Interviewer: The starting design is a 69-residue minibinder against 2,4-dihydroxyhept-2-ene-1,7-dioic acid aldolase from the Microgenomates group.

The target sequence is: MGNDAEYIKDFDQWIVKKKDLHKKSSLPPLFRERDIWWVSVGVNVGFEEDGKAENYVRPVLIVKKFNREMFLGVPMSTKLKDNKYYVSVTVKKNTVSVMTSQLRVFSSKRIWNKLAELDWGDFNRVLEELRKFFILPSLPKQEGRG

The starting binder is: SQTELAIRLVGMLMFFATLSGSEDFIERGMRIVKKHLKAEEAGPEERRRLEAEVIEQARALIAEIRADQ

How does it sit on the target?

Designer: Helix 1 of its three helices supplies most of the contacts. Binder I7, V10 and M14 lie against target strand residues R104, V105 and F66, while binder F15 nestles among target L72, L103, L130, R131 and F134. Helix 2 rests M30 and V33 on target M70, and helix 3 reaches the backbone of target P137 through R66. All these structures, and every change in binding, come from a computational model rather than from measurement. Each candidate is compared with the reference, the best design up to that point.

Interviewer: Binder L9 touches target P140, and binder V33 touches target M70. Would the binder bind better or worse after L9W/V33F?

Designer: Far worse, by prediction, and the candidate cannot be placed reliably on the target. Both mutations add aromatic bulk, so crowding is plausible, but either could be responsible.

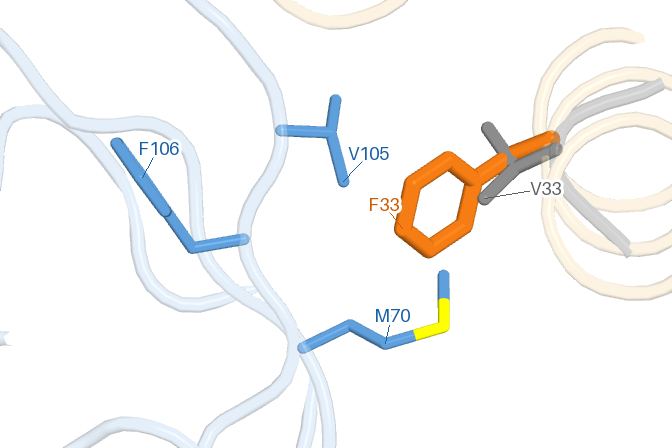
V33F is overlaid on the earlier pose near target M70, V105 and F106, with the old side chain gray, the new one orange and target residues blue. Each close-up shows one of several predicted models, with close polar atoms joined by dashes; some don't hold up in repeat predictions, and the text doesn't count them.

Interviewer: Binder I7 leans on target R104, while binder S20 has no lasting partner. Does I7R/S20I weaken binding?

Designer: Yes, predicted binding falls sharply, and no dependable arrangement emerges. Arginine at position 7 may repel target R104, though S20I could also contribute.

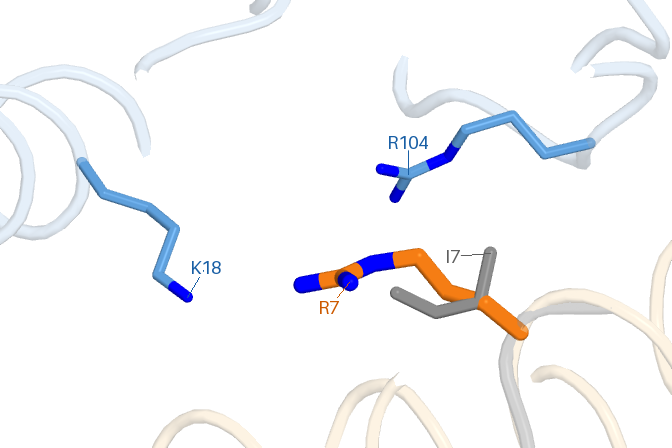
I7R is overlaid on the earlier pose with target K18 and R104.

Interviewer: Binder F16 rests against target F134. Does F16L favour or disfavour binding?

Designer: It strongly favours binding in the model, and this candidate becomes the reference. Leucine touches target F134 and I135, and the binder shifts. On helix 2, K34 now meets target M70, L37 meets target S107, and E40 forms a salt bridge with target R110. The smaller hydrophobic side chain probably lets the whole binder settle more comfortably.

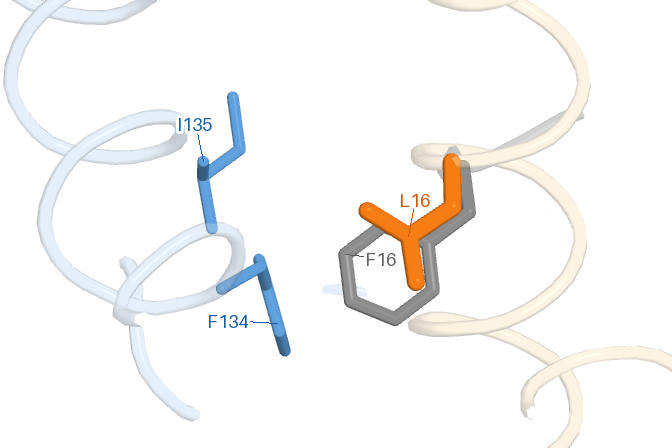
F16L is shown with target F134 and I135.

Interviewer: Binder T18 lies against target K64. What does T18Q do to the strength of the complex?

Designer: It is predicted to weaken it greatly, leaving the binder's placement uncertain. The longer glutamine may not fit where compact threonine does.

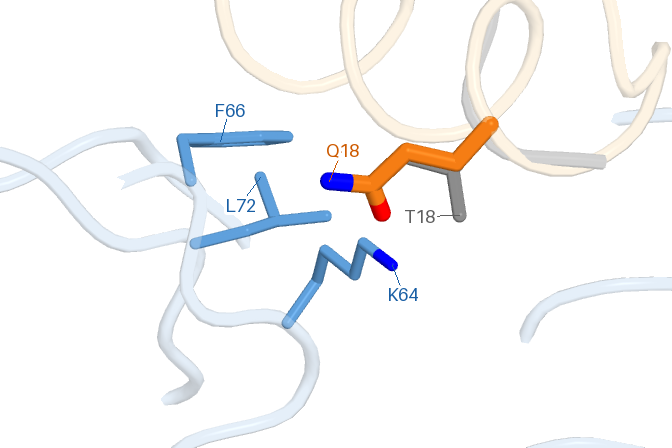
T18Q is overlaid on the earlier pose near target K64, F66 and L72.

Interviewer: Binder I7 contacts target R104, and binder G11 just grazes target L72, L103 and R104. Is binding better or worse after I7D/G11Y?

Designer: Much worse, apparently, with no convincing predicted complex. Tyrosine may need room that glycine's position lacks, and aspartate gives up a hydrophobic contact. The two effects cannot be separated here.

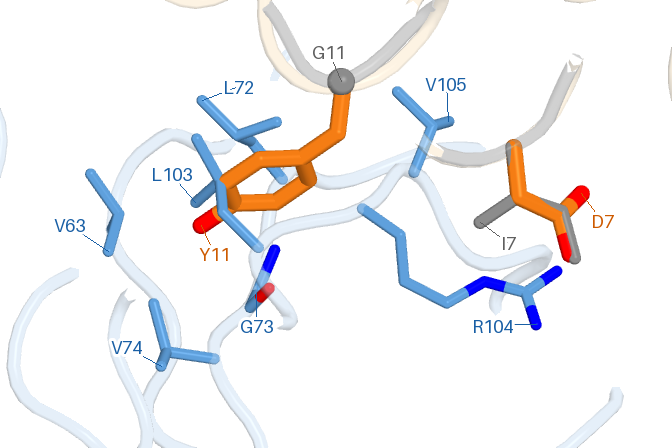
G11Y and I7D are overlaid on the earlier pose near target L72, L103, R104 and V105.

Interviewer: Binder L37 sits against target M70 and S107. Does L37Q weaken binding?

Designer: Yes, the model says it does. Glutamine keeps only the M70 contact, and the binder moves. Binder V10 loses target V105, binder L19 loses target I135, and binder E40 loses its bridge to target R110. Leucine's nonpolar shape seems to help hold both helices in position.

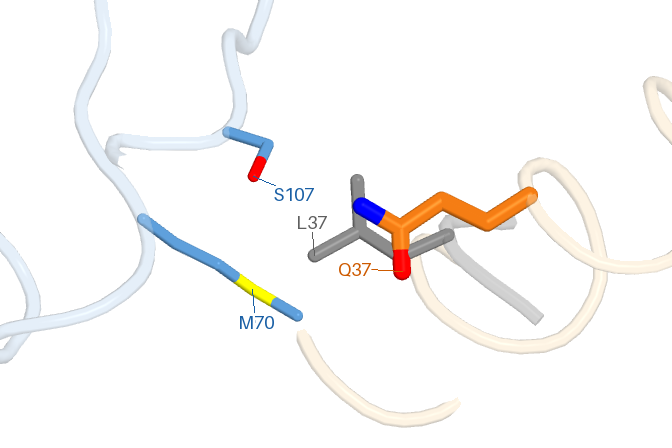
L37Q is shown with target M70 and S107.

Interviewer: Binder M12 touches target F134. Comment on whether M12W favours or disfavours binding.

Designer: It is predicted to disfavour it. Tryptophan reaches target L103, L130 and F133 as well as F134, but the binder shifts. Accommodating the ring may compromise the overall fit, so touching more residues need not help.

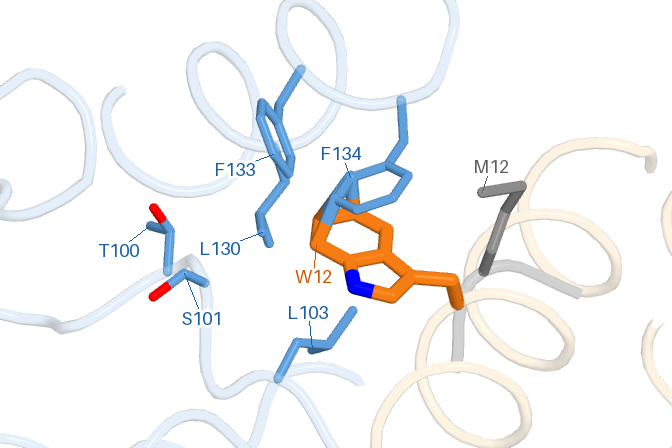
M12W is shown with target L103, L130, F133 and F134.

Interviewer: Binder V33 contacts target M70 and V105, and binder E40 pairs with target R104 and R110. What does V33L/E40R do to the complex?

Designer: It weakens it severely in the prediction, with no trustworthy placement. Putting a positive charge beside two arginines is the likelier cause, although V33L is not cleared.

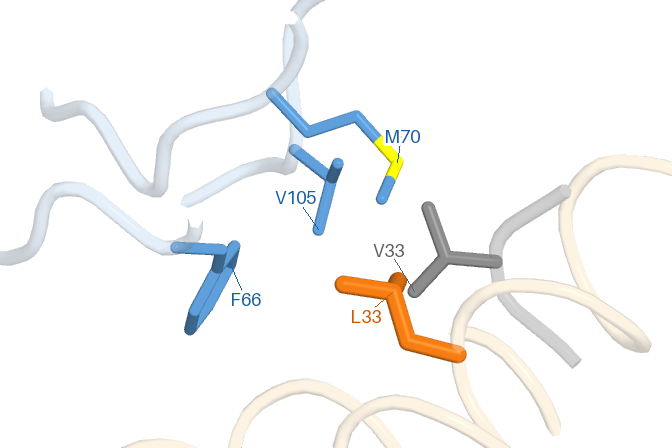
V33L is shown with target F66, M70 and V105.

Interviewer: Binder L16 touches target F134 and I135, while binder E41 has no stable contact in this reference. Would L16A/E41L bind better or worse?

Designer: Far worse, as modelled. The new L41 touches target H22, but A16 makes no lasting contact. The binder shifts, separating its L19 from target I135 and its L37 from target S107. Alanine may be too small for position 16, though E41L could also drive the movement.

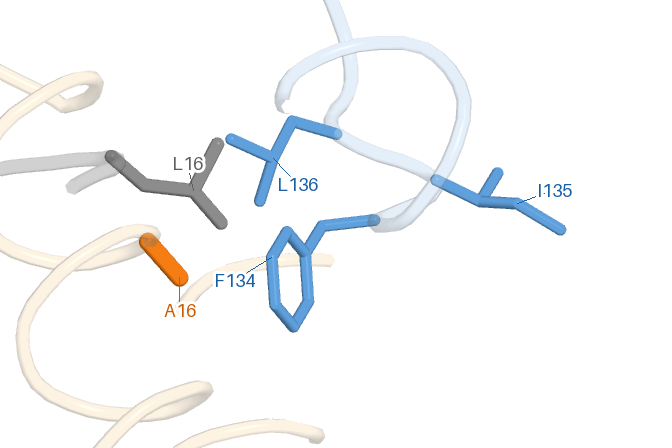
L16A is shown with target F134, I135 and L136.

Interviewer: Binder R66 now hydrogen-bonds to the backbone of target F134. Does R66L weaken binding?

Designer: Yes, the expected loss is large. Leucine cannot donate that side-chain hydrogen bond and finds no replacement contact, suggesting that arginine tethers helix 3 to the target.

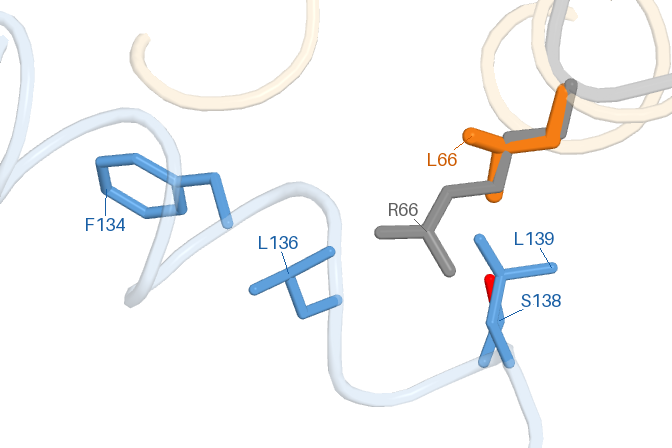
R66L is shown with target F134, L136, S138 and L139.

Interviewer: Neither E56 nor D68, on binder helix 3, consistently touches the target. Does E56P/D68A favour or disfavour binding?

Designer: It favours predicted binding, so both mutations join F16L in the reference. The binder shifts, yet neither new residue engages the target, and the contacts do not explain the gain. Proline usually disrupts helices, which makes this a poor basis for a general rule.

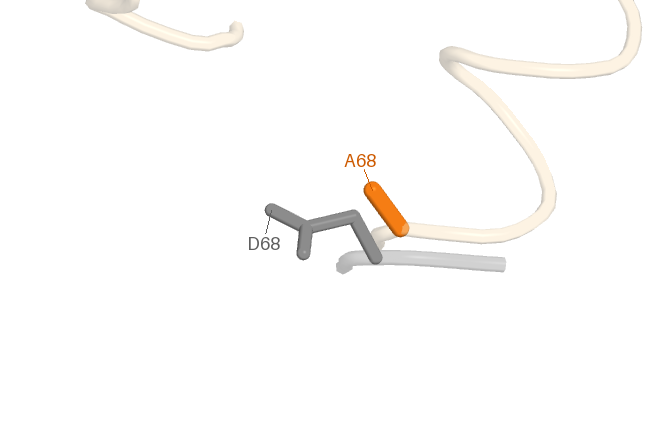
D68A is shown with no target residue close enough to draw.

Interviewer: Binder K34 lies on target M70. What does K34R do to the strength of the complex?

Designer: Nothing notable in the prediction, so the reference keeps lysine. Arginine only brushes target N67 and M70, while a shift lets binder R47 hydrogen-bond to target N44. Either long, positive side chain seems acceptable.

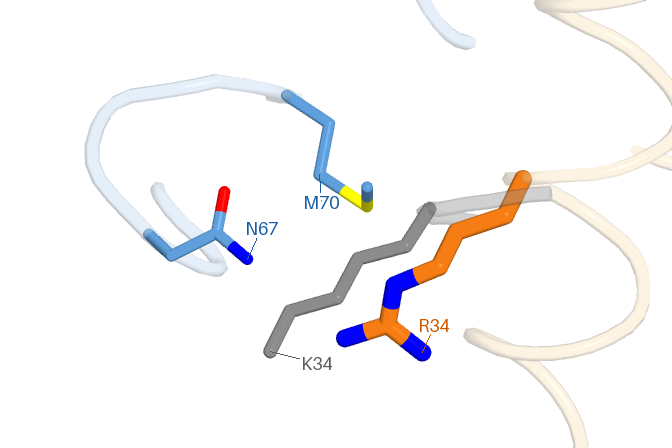
K34R is shown with target N67 and M70.

Interviewer: Binder I7 rests on target R104, and binder L16 now only skims target F134 and I135. Is binding better or worse after I7D/L16F?

Designer: Much worse, according to the model. The binder adopts a different pose, with D7 against target K92 and F16 lacking a regular partner. Restoring phenylalanine reverses an earlier favourable change, and aspartate may add its own penalty.

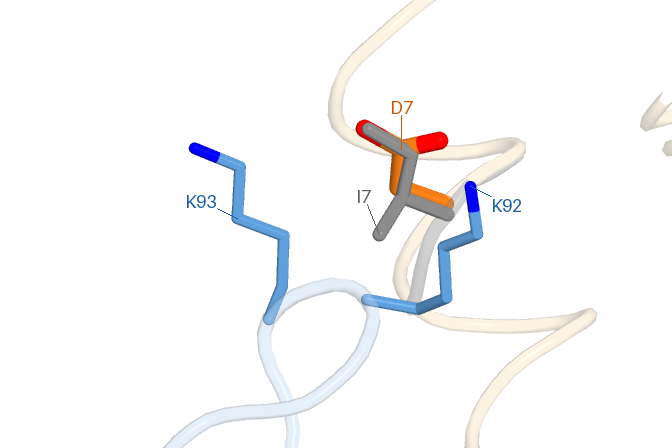
I7D is shown near target K92 and K93, with the old binder overlaid on the new pose.

Interviewer: Binder G11 lightly contacts target L72, L103, R104 and V105, and binder L37 meets target M70 and S107. Does G11V/L37M weaken binding?

Designer: Yes, predicted binding drops steeply, and the pose is unresolved. Even valine may be too large where helix 1 passes so near the target. Both replacements of glycine come with another mutation, however, so that remains an inference.

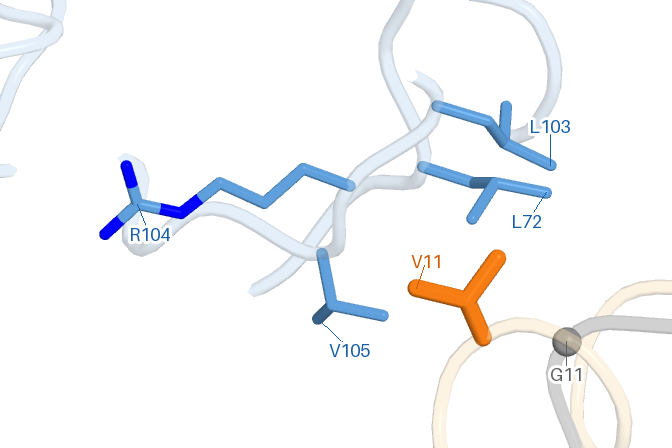
G11V is shown with target L72, L103, R104 and V105.

Interviewer: I7E alone changes the binder residue lying along target R104. Does it favour or disfavour binding?

Designer: It heavily disfavours computed binding, and no reliable complex appears. Glutamate might seem a natural partner for arginine, but candidates with either charge here fare badly. The position probably needs hydrophobic packing against the nonpolar stem of target R104.

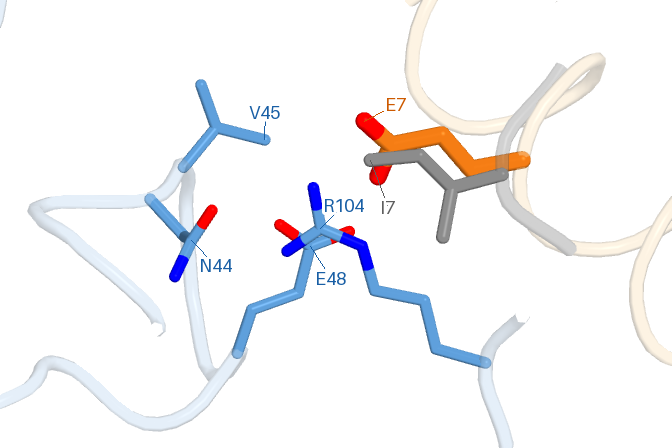
I7E is shown with target N44, V45, E48 and R104.

Interviewer: Binder K34 touches target M70, and binder R66 bonds to the backbone of target F134. What does K34R/R66P do to the complex?

Designer: It is expected to weaken it greatly, with no clear docking position. Since K34R alone changes little, R66P is the likely cause: proline removes the hydrogen-bond donor and may distort the end of the helix.

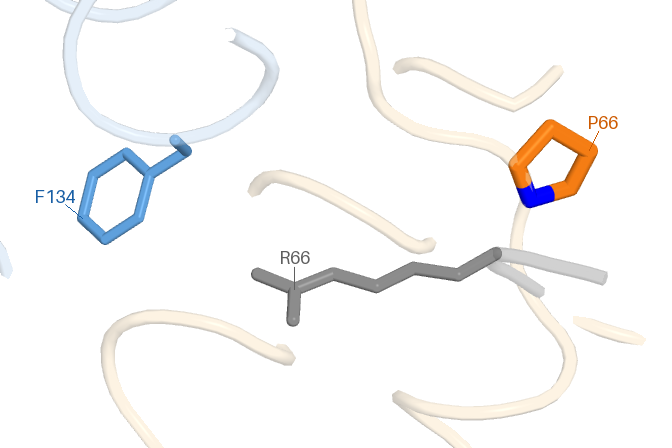
R66P is overlaid on the earlier pose beside target F134.

Interviewer: Binder M12 sits against target F134. Would the binder bind better or worse after M12Q?

Designer: Far worse, in the prediction. Glutamine still touches F134, but binder E41 loses the salt bridge it makes to target K109 in this reference. A polar amide probably suits the aromatic surface poorly. Taken with M12W, this points to a hydrophobic side chain of moderate size.

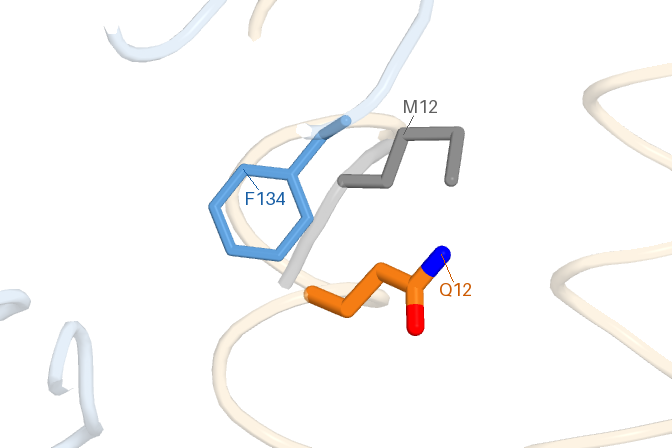
M12Q is shown with target F134.

Interviewer: Binder F15 is surrounded by target L72, L103, L130, R131 and F134, and binder K34 touches target M70. Does F15I/K34W weaken binding?

Designer: Yes, modelled binding is much weaker, and the binder has no settled position. Isoleucine may underfill the space that phenylalanine occupies, though tryptophan could also crowd target M70.

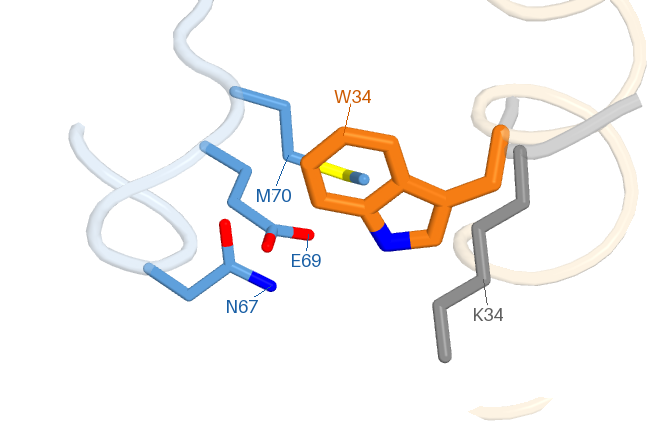
K34W is overlaid on the earlier pose near target N67, E69 and M70.

Interviewer: Binder R8 hydrogen-bonds to the backbone of target S101 and touches target Q102, close to the like charge of target R104. Binder E40 bridges to target R104 and R110. Does R8K/E40R favour or disfavour binding?

Designer: It strongly disfavours predicted binding, with no credible placement. Both candidates containing E40R fare badly, consistent with charge repulsion, but neither isolates it. The shorter lysine could also miss the backbone bond.

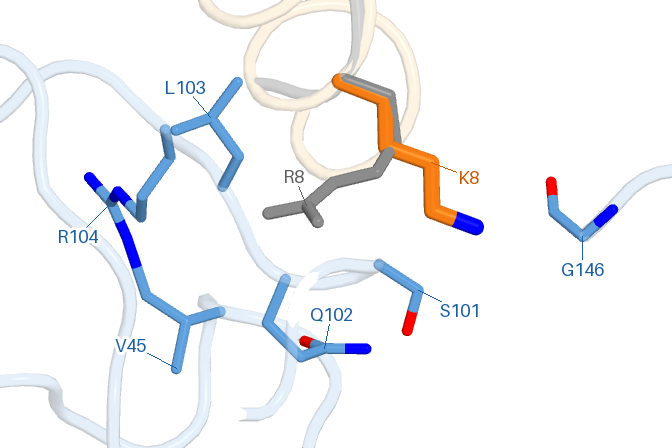
R8K is overlaid on the earlier pose near target S101, Q102 and R104.

Interviewer: Which design comes out best overall?

Designer: The one carrying F16L/E56P/D68A. It is predicted to bind far better than the start, and its interface is modelled with confidence.

Its sequence is: SQTELAIRLVGMLMFLATLSGSEDFIERGMRIVKKHLKAEEAGPEERRRLEAEVIPQARALIAEIRAAQ

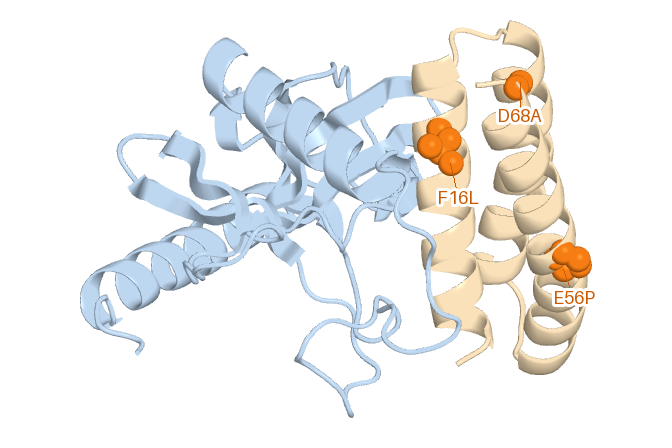
The whole final complex is shown with the target pale blue, the binder pale orange and side chains that differ from the start as orange spheres.

Interviewer: What does this target want from a binder?

Designer: The predictions favour a closely fitted hydrophobic face. On binder helix 1, that means isoleucine at 7 against target R104, methionine at 12 against target F134, and leucine rather than phenylalanine at 16. Compact threonine suits position 18. Glycine at 11 and the aromatic ring at 15 also look worth keeping, though that evidence comes from paired mutations. Binder V10, M14, M30, V33 and L37 cover the target patch formed by F66, M70 and V105, with leucine preferred to glutamine at 37.

Around that face, the predictions favour specific polar partners: binder R66 for the backbone of target F134 and, less certainly, acidic binder E40 for target R104 and R110. Binder R8 and E41 add bonds to target S101 and K109, respectively, while binder position 34 accepts lysine or arginine.

They argue against charge at binder position 7, a bulky or polar residue at 12 and losing the donor at 66, and probably against bulk at 11 or positive charge at 40.